Interviewer: The target is the biotin carboxyl carrier protein of acetyl-CoA carboxylase from Rhodobacterales.

Target sequence: MAAPAPAAGSATEDPASHPGAVTSPMVGTVYMQAEPGAPAFVSVGTQVSEGDTLLIIEAMKTMNHIPAPRGGTVKRILIEDGAAVEYGAPLMIIE

Starting antibody Fv, numbered sequentially along each chain: VH: QVQLQQSGPRLVRPSQTLSLTCAISGDSVSSRRTAWSWIRQSPSRGLEWLGRTIYLASWFDDYAVSVKSRITVNPDTSRNQFTLQLNSVTPEDTALYYCARTAKPEDDLSKLSFYWGQGTLVTVSS VL: QSALTQPASVSGSPGQSITISCTGTSSDVRKIGAVSWYQQHPDKAPKVLLYEATKRQSGVSSRFSGSKSGNTASLTISGLQAEDQADYHCSSYLDKSHLVFGGGTKLTVL

Modelled complex:
Amino acid sequence: MAAPAPAAGSATEDPASHPGAVTSPMVGTVYMQAEPGAPAFVSVGTQVSEGDTLLIIEAMKTMNHIPAPRGGTVKRILIEDGAAVEYGAPLMIIE
Amino acid sequence: QVQLQQSGPRLVRPSQTLSLTCAISGDSVSSRRTAWSWIRQSPSRGLEWLGRTIYLASWFDDYAVSVKSRITVNPDTSRNQFTLQLNSVTPEDTALYYCARTAKPEDDLSKLSFYWGQGTLVTVSS
Amino acid sequence: QSALTQPASVSGSPGQSITISCTGTSSDVRKIGAVSWYQQHPDKAPKVLLYEATKRQSGVSSRFSGSKSGNTASLTISGLQAEDQADYHCSSYLDKSHLVFGGGTKLTVL
């Protein structure tokens, strides 16, 4: 995740606080596609409906499909394939 | 170096089950995020991906729609191999069958290297 | 018909460059970004040349290169040699994990 813009200490919003933020419900490893080399579940510009799979988080030997909490357009993706995430980590912005 | 060695019958009768085995050396069938696939080739349909298994903390399978009702791909970690079972075969299943490693995470010199077995020509006829 | 279209045949003379196309027949152009290319000599298994449209597999000659534009990926073979005579296949994903192959292209070296 990139650092906030130069005005981070005064004006730049934390991505996790964005109204459209989708945050991780668990600690684990993110996979943006079903297998290496396959197309990602979503990309910037993808229209999703509530319940559509956005990504997978592998946690404690289980694969957890993370659904869109609402319909909208994926505006930003804040995580890369294979990244480790903690509880509450911002994953993407859907508006 | 990864090598895939196939074995199994070359003649199967209609309505029976086609079973093929792919033994792996130089890698593990249970390598994380590594996809082990079966692909077949015929003059009329060319190369056709049938399905694969992949290990991500547990085994996940996915199959081509055309065979989904009849196919199973099974890993065998104790023998470091994986198998194809295709039920209720017809002459249209006559083809040259390949096993393959079709996906692997980027982790060094072997990333996304597609490895193919030697092929097994299976004829389905009475 | 395959979701990926290749010309049935292509020919060239030694030393020339040739290009083989692989075009997605669906409107989802993201599938072309994951294109792989394979060379298959008679009675042999396919051998991977390129993956992710442009990346060469280790040990593959720099005479093989790939590109993509829109929903078409292309394999270019420069400095054509007699041993390049073979069938060439492309593959990509129709869906999340479902691989699909093009119909194949027979390259004849004149």

Designer: All the structures and binding outcomes here are computed predictions, not measurements.

Interviewer: What is your verdict on heavy Ala57Val: a help, a hindrance, or neither for binding?

Designer: Neither, really, according to the prediction. The alanine, in CDR-H2, rests against target Lys61. Valine keeps that contact and also reaches target Thr62. There seems to be room for a small branched side chain but little to gain from it, so the starting design remains the parent.

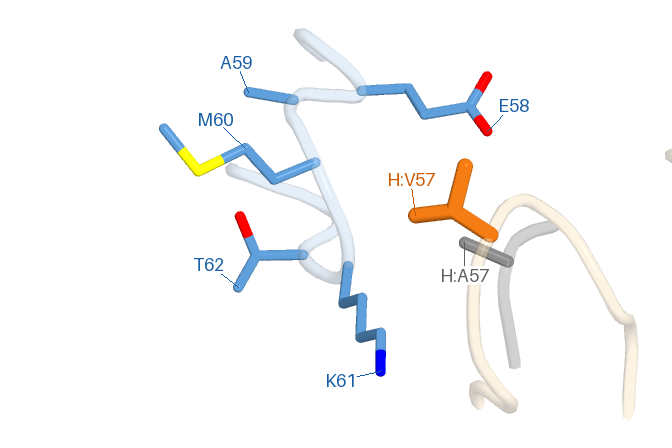
Heavy Ala57Val near target Lys61 and Thr62, with the old side chain gray, the new one orange and target residues blue. These views use one predicted model apiece and draw its polar contacts as dashes; the text goes by what most predictions agree on, which may be fewer bonds.

Interviewer: I'm worried heavy Ile54Val/Ala57Ser might wreck binding. Should I be?

Designer: Yes, binding is predicted to worsen. In the parent, these CDR-H2 residues touch target Glu35 and Lys61, respectively, but the variant cannot be placed reliably on the target. Shortening one side chain and making the other polar may weaken the packing, though I can't separate the two effects. Neither is kept.

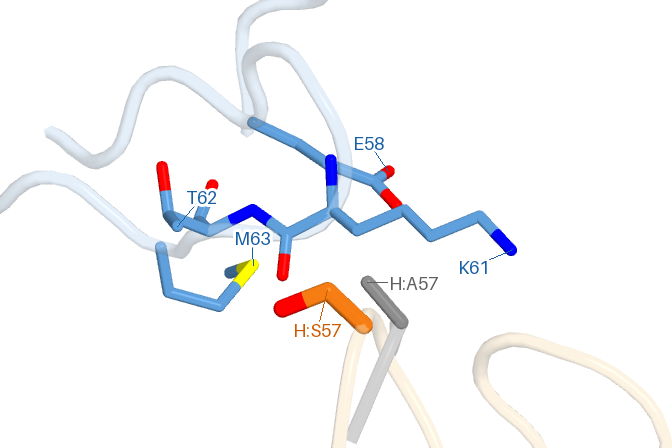
Heavy Ala57Ser, overlaid on the parent's pose, near target Lys61, Thr62 and Met63.

Interviewer: What is the expected binding outcome of heavy Ile54Arg?

Designer: Probably diminished binding. Isoleucine lies against target Glu35, so a positive charge looks attractive, yet no dependable complex emerges. Heavy Arg52 already forms a salt bridge with that glutamate, and a second arginine may crowd or repel the first. The parent stays.

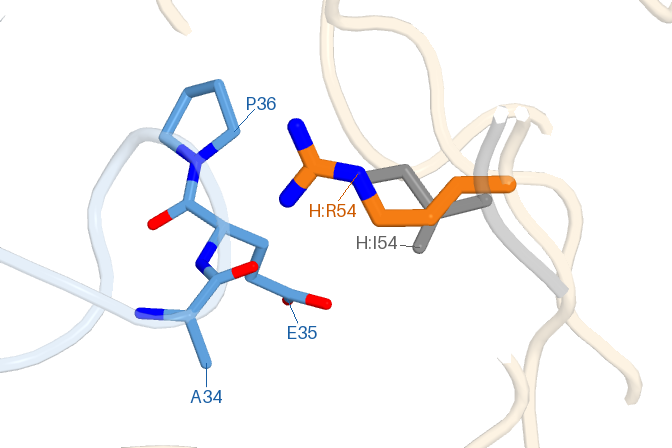
Heavy Ile54Arg on the parent's pose, beside target Ala34, Glu35 and Pro36.

Interviewer: Would you expect heavy Arg32Pro/light Tyr93Gly to help this binder engage the target?

Designer: No, I expect it to hinder engagement. Heavy Arg32, in CDR-H1, hydrogen-bonds to target Tyr31 and pairs with target Glu58. Light Tyr93, in CDR-L3, hydrogen-bonds to target Glu35 and covers the target loop at Gly37, Ala38 and Pro39. Proline and glycine cannot reproduce those side-chain interactions, which may be why the variant's pose is uncertain. The pair is dropped.

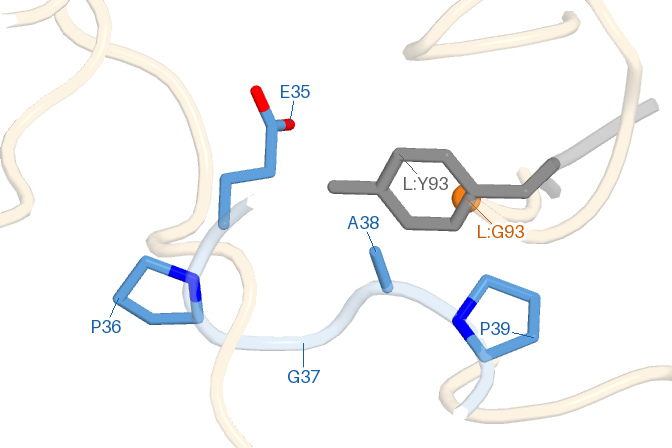
Light Tyr93Gly on the parent's pose, along target residues Glu35 to Pro39.

Interviewer: Is heavy Leu56Arg/Ala57Gly a help, a hindrance, or neither?

Designer: A predicted hindrance. These CDR-H2 neighbours meet target Met63 and Lys61 in the parent, whereas the variant has no clear binding mode. Arginine puts a charge where leucine matches a nonpolar methionine, and glycine may loosen the loop. Either could be responsible, and the parent stands.

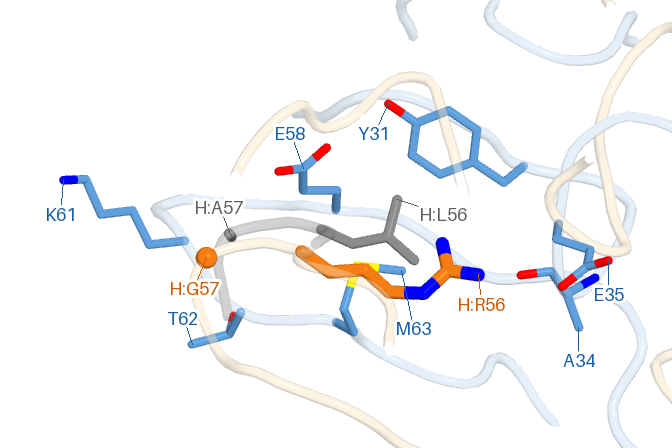
Heavy Leu56Arg/Ala57Gly on the parent's pose, near target Tyr31, Glu58, Lys61 and Met63.

Interviewer: Should I worry that heavy Ile54Met/Phe60Gln might spoil binding?

Designer: No, it is predicted to enhance binding greatly. Both CDR-H2 positions keep their partners, methionine against target Glu35 and glutamine against target Met63. The new contacts come from heavy Leu56, which now also meets target Tyr31 and Glu58. The more flexible side chains may let the loop settle closer, but neither mutation can take the credit alone. This variant becomes the parent.

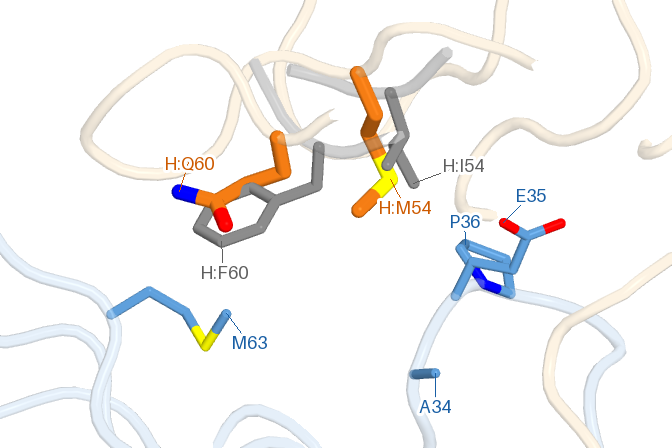
Heavy Ile54Met/Phe60Gln with target Ala34, Glu35, Pro36 and Met63.

Interviewer: What outcome do you expect from light Ala34Tyr?

Designer: Probably much weaker binding in the prediction. This CDR-L1 alanine only grazes target Gly37, and with tyrosine there is no trustworthy placement. A faint contact need not mean spare room: the large ring may collide with the target loop. Alanine stays.

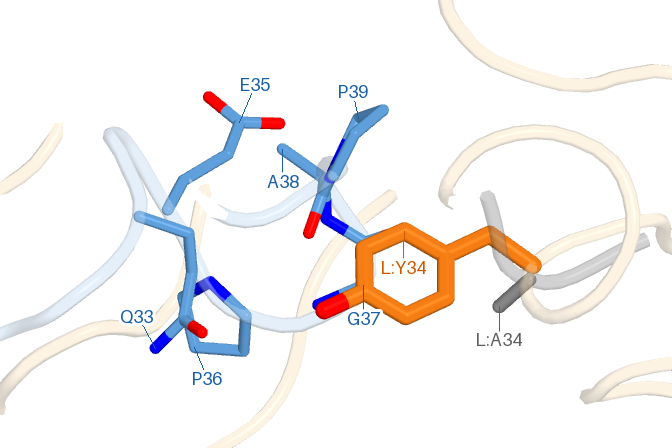
Light Ala34Tyr on the parent's pose, near target Pro36, Gly37 and Pro39.

Interviewer: Would heavy Arg33Lys help the antibody engage?

Designer: No, it is expected to hinder engagement severely. The CDR-H1 arginine lies against target Tyr31 and Pro36 and hydrogen-bonds to the backbone of target Gln33. Lysine keeps the charge, yet the complex becomes uncertain. That suggests arginine's reach and flat, hydrogen-bonding guanidinium group matter here, and it is retained.

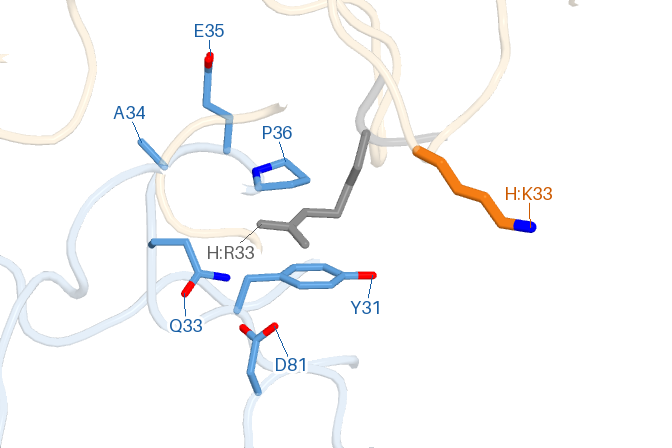
Heavy Arg33Lys on the parent's pose, with target Tyr31, Gln33 and Pro36.

Interviewer: Could you give me your verdict on light Gly33Glu?

Designer: A help, by the prediction. Neither glycine nor glutamate at this CDR-L1 position makes a consistent contact with the target, so the contacts don't explain the gain. The mutation joins the parent.

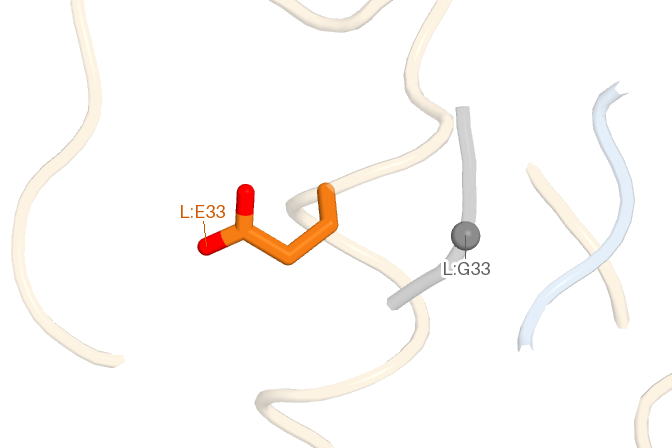
Light Gly33Glu, with the earlier binder overlaid on the new pose and no target residue close enough to draw.

Interviewer: I'm worried about heavy Arg32Gly/Arg52Ser. Should I be?

Designer: Yes, binding is predicted to worsen sharply. Heavy Arg32 forms a salt bridge with target Glu58, and heavy Arg52, in CDR-H2, forms one with target Glu35. Small neutral residues can make neither, and the variant finds no convincing pose. Lost charge pairing is the likely cause, though this trial can't divide the cost between them. Both arginines stay.

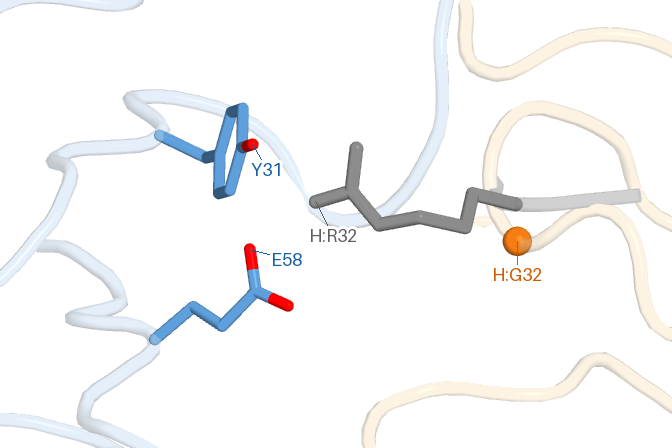
Heavy Arg32Gly on the parent's pose, beside target Tyr31 and Glu58.

Interviewer: What is the expected outcome of heavy Leu56Tyr?

Designer: Greatly diminished binding is the prediction. Leucine fits among target Tyr31, Glu58 and Met63, and tyrosine keeps the first and last but loses Glu58. The light chain's contacts change too: light Tyr93 leaves target Gly37, while light Lys96 picks up target Pro39. The larger, rigid ring may nudge the whole antibody out of its fit, and it is not kept.

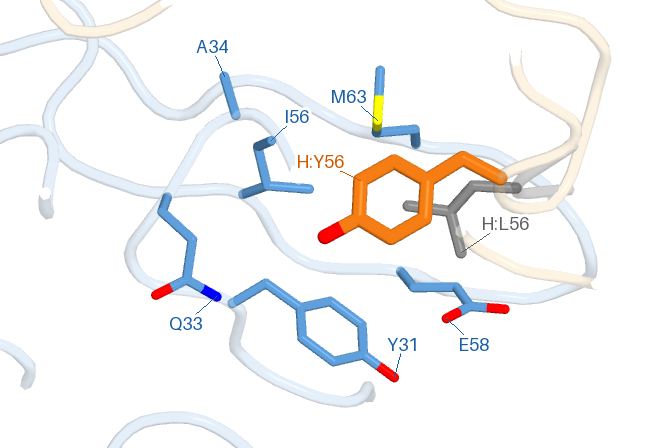
Heavy Leu56Tyr among target Tyr31, Ile56, Glu58 and Met63.

Interviewer: Would you expect heavy Arg33Gln to help engagement?

Designer: No, I expect it to hinder engagement badly. Arginine rests on target Tyr31 and Pro36, and with glutamine the pose is unresolved. Glutamine can hydrogen-bond but is shorter and neutral. Since lysine also fares poorly, the position seems to need arginine's combination of length, shape and charge. The parent is unchanged.

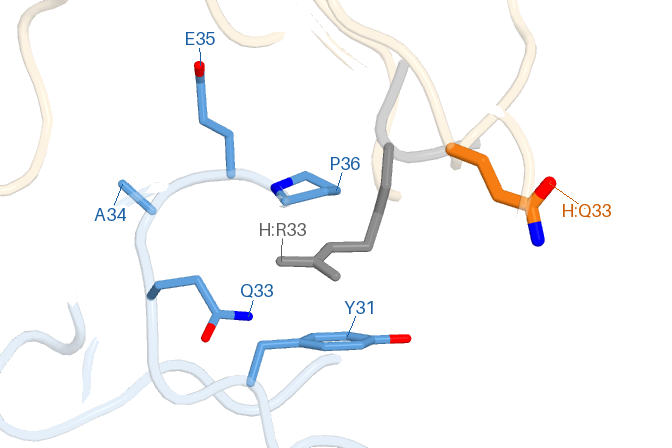
Heavy Arg33Gln on the parent's pose, near target Tyr31, Gln33 and Pro36.

Interviewer: How do you judge heavy Leu56Arg/light Tyr93Leu: help, hindrance, or neither?

Designer: A large predicted hindrance. Heavy Leu56 nestles against target Tyr31, Glu58 and Met63, while light Tyr93 hydrogen-bonds to target Glu35 and spans target Gly37 to Pro39. The variant gives no reliable structure to compare. Arginine may suit the partly nonpolar patch poorly, and leucine lacks tyrosine's flat ring and hydroxyl, so either could contribute. Both are discarded.

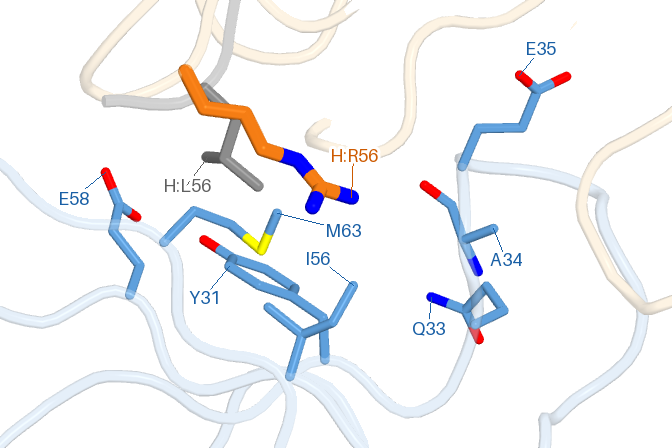
Heavy Leu56Arg on the parent's pose, among target Tyr31, Ile56, Glu58 and Met63.

Interviewer: Should I be concerned that heavy Arg52Leu might wreck binding?

Designer: Yes, predicted binding falls steeply. Leucine cannot replace the salt bridge to target Glu35, and the antibody no longer has a well-defined position. Because this mutation comes alone, it points more directly to the value of that charge pair. Arginine remains.

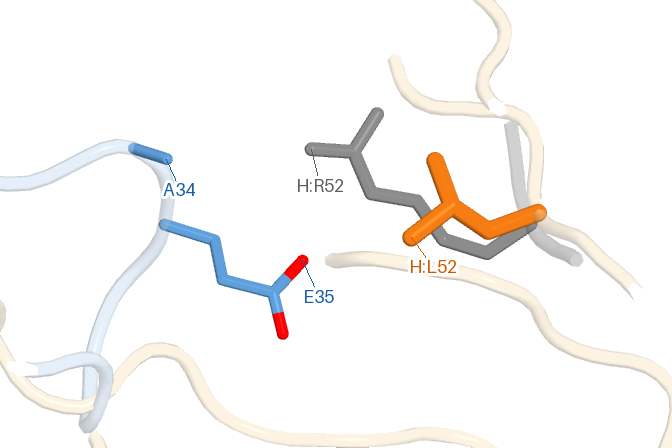
Heavy Arg52Leu on the parent's pose, beside target Ala34 and Glu35.

Interviewer: What binding outcome is expected for heavy Thr102Val?

Designer: Probably improved binding, as modelled. The CDR-H3 threonine has no lasting target contact, whereas valine sits against target Pro36. Exchanging a hydroxyl for a methyl preserves the shape and plausibly suits proline's nonpolar ring.

Elsewhere, heavy Lys104 gains a hydrogen bond to target Gln33 and a salt bridge with target Asp81, and heavy Leu56 reaches target Ile56. In exchange, heavy Arg33 and Ala103 give up their packing against target Pro36, and heavy Gln60 leaves target Met63. The benefit may come from this wider rearrangement, and the variant becomes the parent.

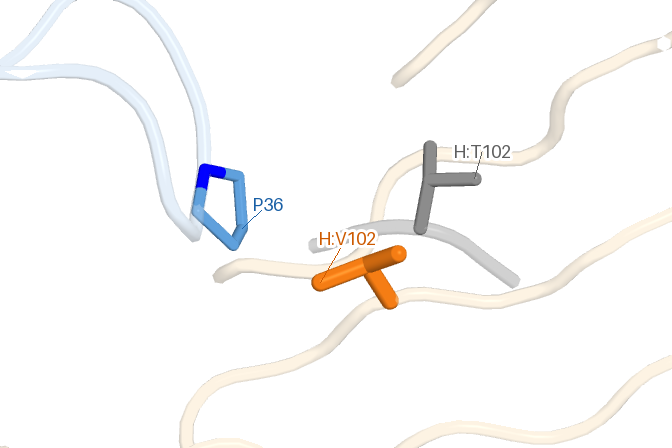
Heavy Thr102Val beside target Pro36, with the earlier binder overlaid on the new pose.

Interviewer: Would heavy Ala103Ser help the binder engage?

Designer: No, predicted engagement seems unaffected. Alanine and serine at this CDR-H3 position both just brush target Pro36, so the added hydroxyl apparently has little to offer or disturb. The parent keeps alanine.

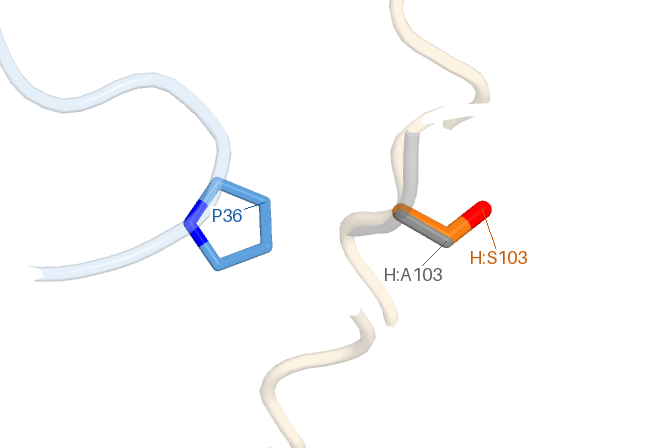
Heavy Ala103Ser next to target Pro36.

Interviewer: What is your verdict on heavy Ala57Ile/Leu109Phe?

Designer: A major hindrance in the prediction. Heavy Ala57 touches target Thr62 and Met63, and isoleucine adds target Lys61. In CDR-H3, Leu109 only skims target Asp81 and Gly82, while phenylalanine presses against target Tyr31 and Gly82. However, heavy Leu56 loses target Ile56 and Glu58. Extra bulk at either site may displace that leucine, trading valuable packing for less useful contacts. Neither mutation is kept.

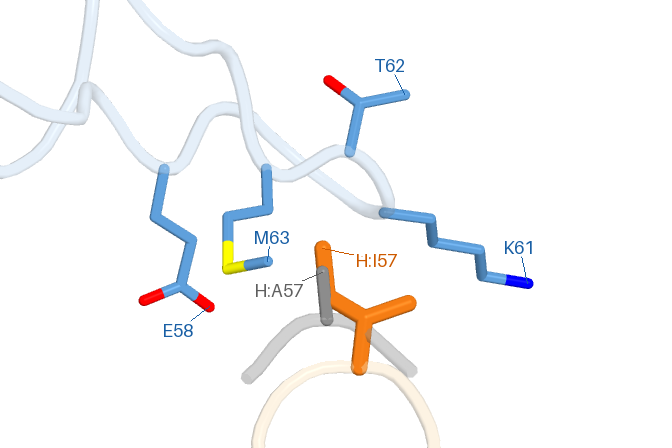
Heavy Ala57Ile with target Glu58, Lys61, Thr62 and Met63.

Interviewer: Which design is best overall?

Designer: The one carrying heavy Ile54Met/Phe60Gln/Thr102Val and light Gly33Glu. It is predicted to bind far better than the start, with a confidently modelled interface.

Its sequence: VH: QVQLQQSGPRLVRPSQTLSLTCAISGDSVSSRRTAWSWIRQSPSRGLEWLGRTMYLASWQDDYAVSVKSRITVNPDTSRNQFTLQLNSVTPEDTALYYCARVAKPEDDLSKLSFYWGQGTLVTVSS VL: QSALTQPASVSGSPGQSITISCTGTSSDVRKIEAVSWYQQHPDKAPKVLLYEATKRQSGVSSRFSGSKSGNTASLTISGLQAEDQADYHCSSYLDKSHLVFGGGTKLTVL

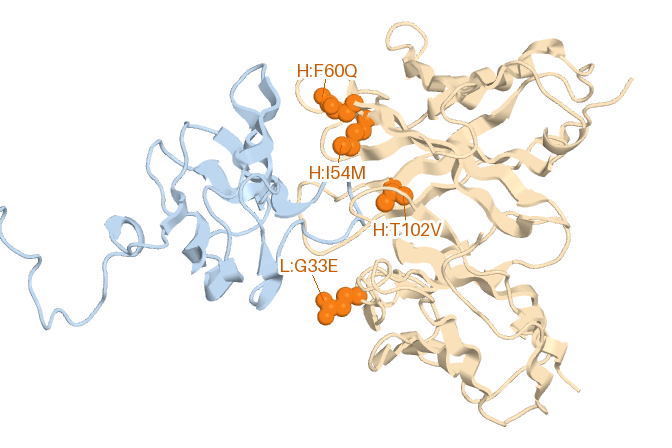
The whole final complex, with the target pale blue, the binder pale orange and side chains that differ from the start as orange spheres.

Interviewer: So what does this target want from a binder?

Designer: The predictions favor positive partners for its acidic residues: heavy Arg52 for target Glu35, heavy Arg32 for target Glu58, and heavy Lys104 for target Asp81. Of these, only heavy Arg52 is tested alone. They also favor arginine at heavy 33, against target Tyr31, where neither lysine nor glutamine substitutes.

Around those charges, they favor nonpolar side chains of moderate size, with heavy Leu56 among target Tyr31, Ile56, Glu58 and Met63, and heavy Val102 on target Pro36. Heavy Leu112, light Ala34 and the ring of light Tyr93 cover the target loop from Pro36 to Pro39. Heavy Met54 and Gln60 are favored as a pair, and light Glu33 for reasons the contacts don't reveal.

Small changes such as valine at heavy 57 or serine at heavy 103 appear tolerated. The predictions argue against removing the interface arginines, adding another at heavy 54, putting tyrosine at heavy 56 or light 34, and enlarging heavy 57 and 109 together.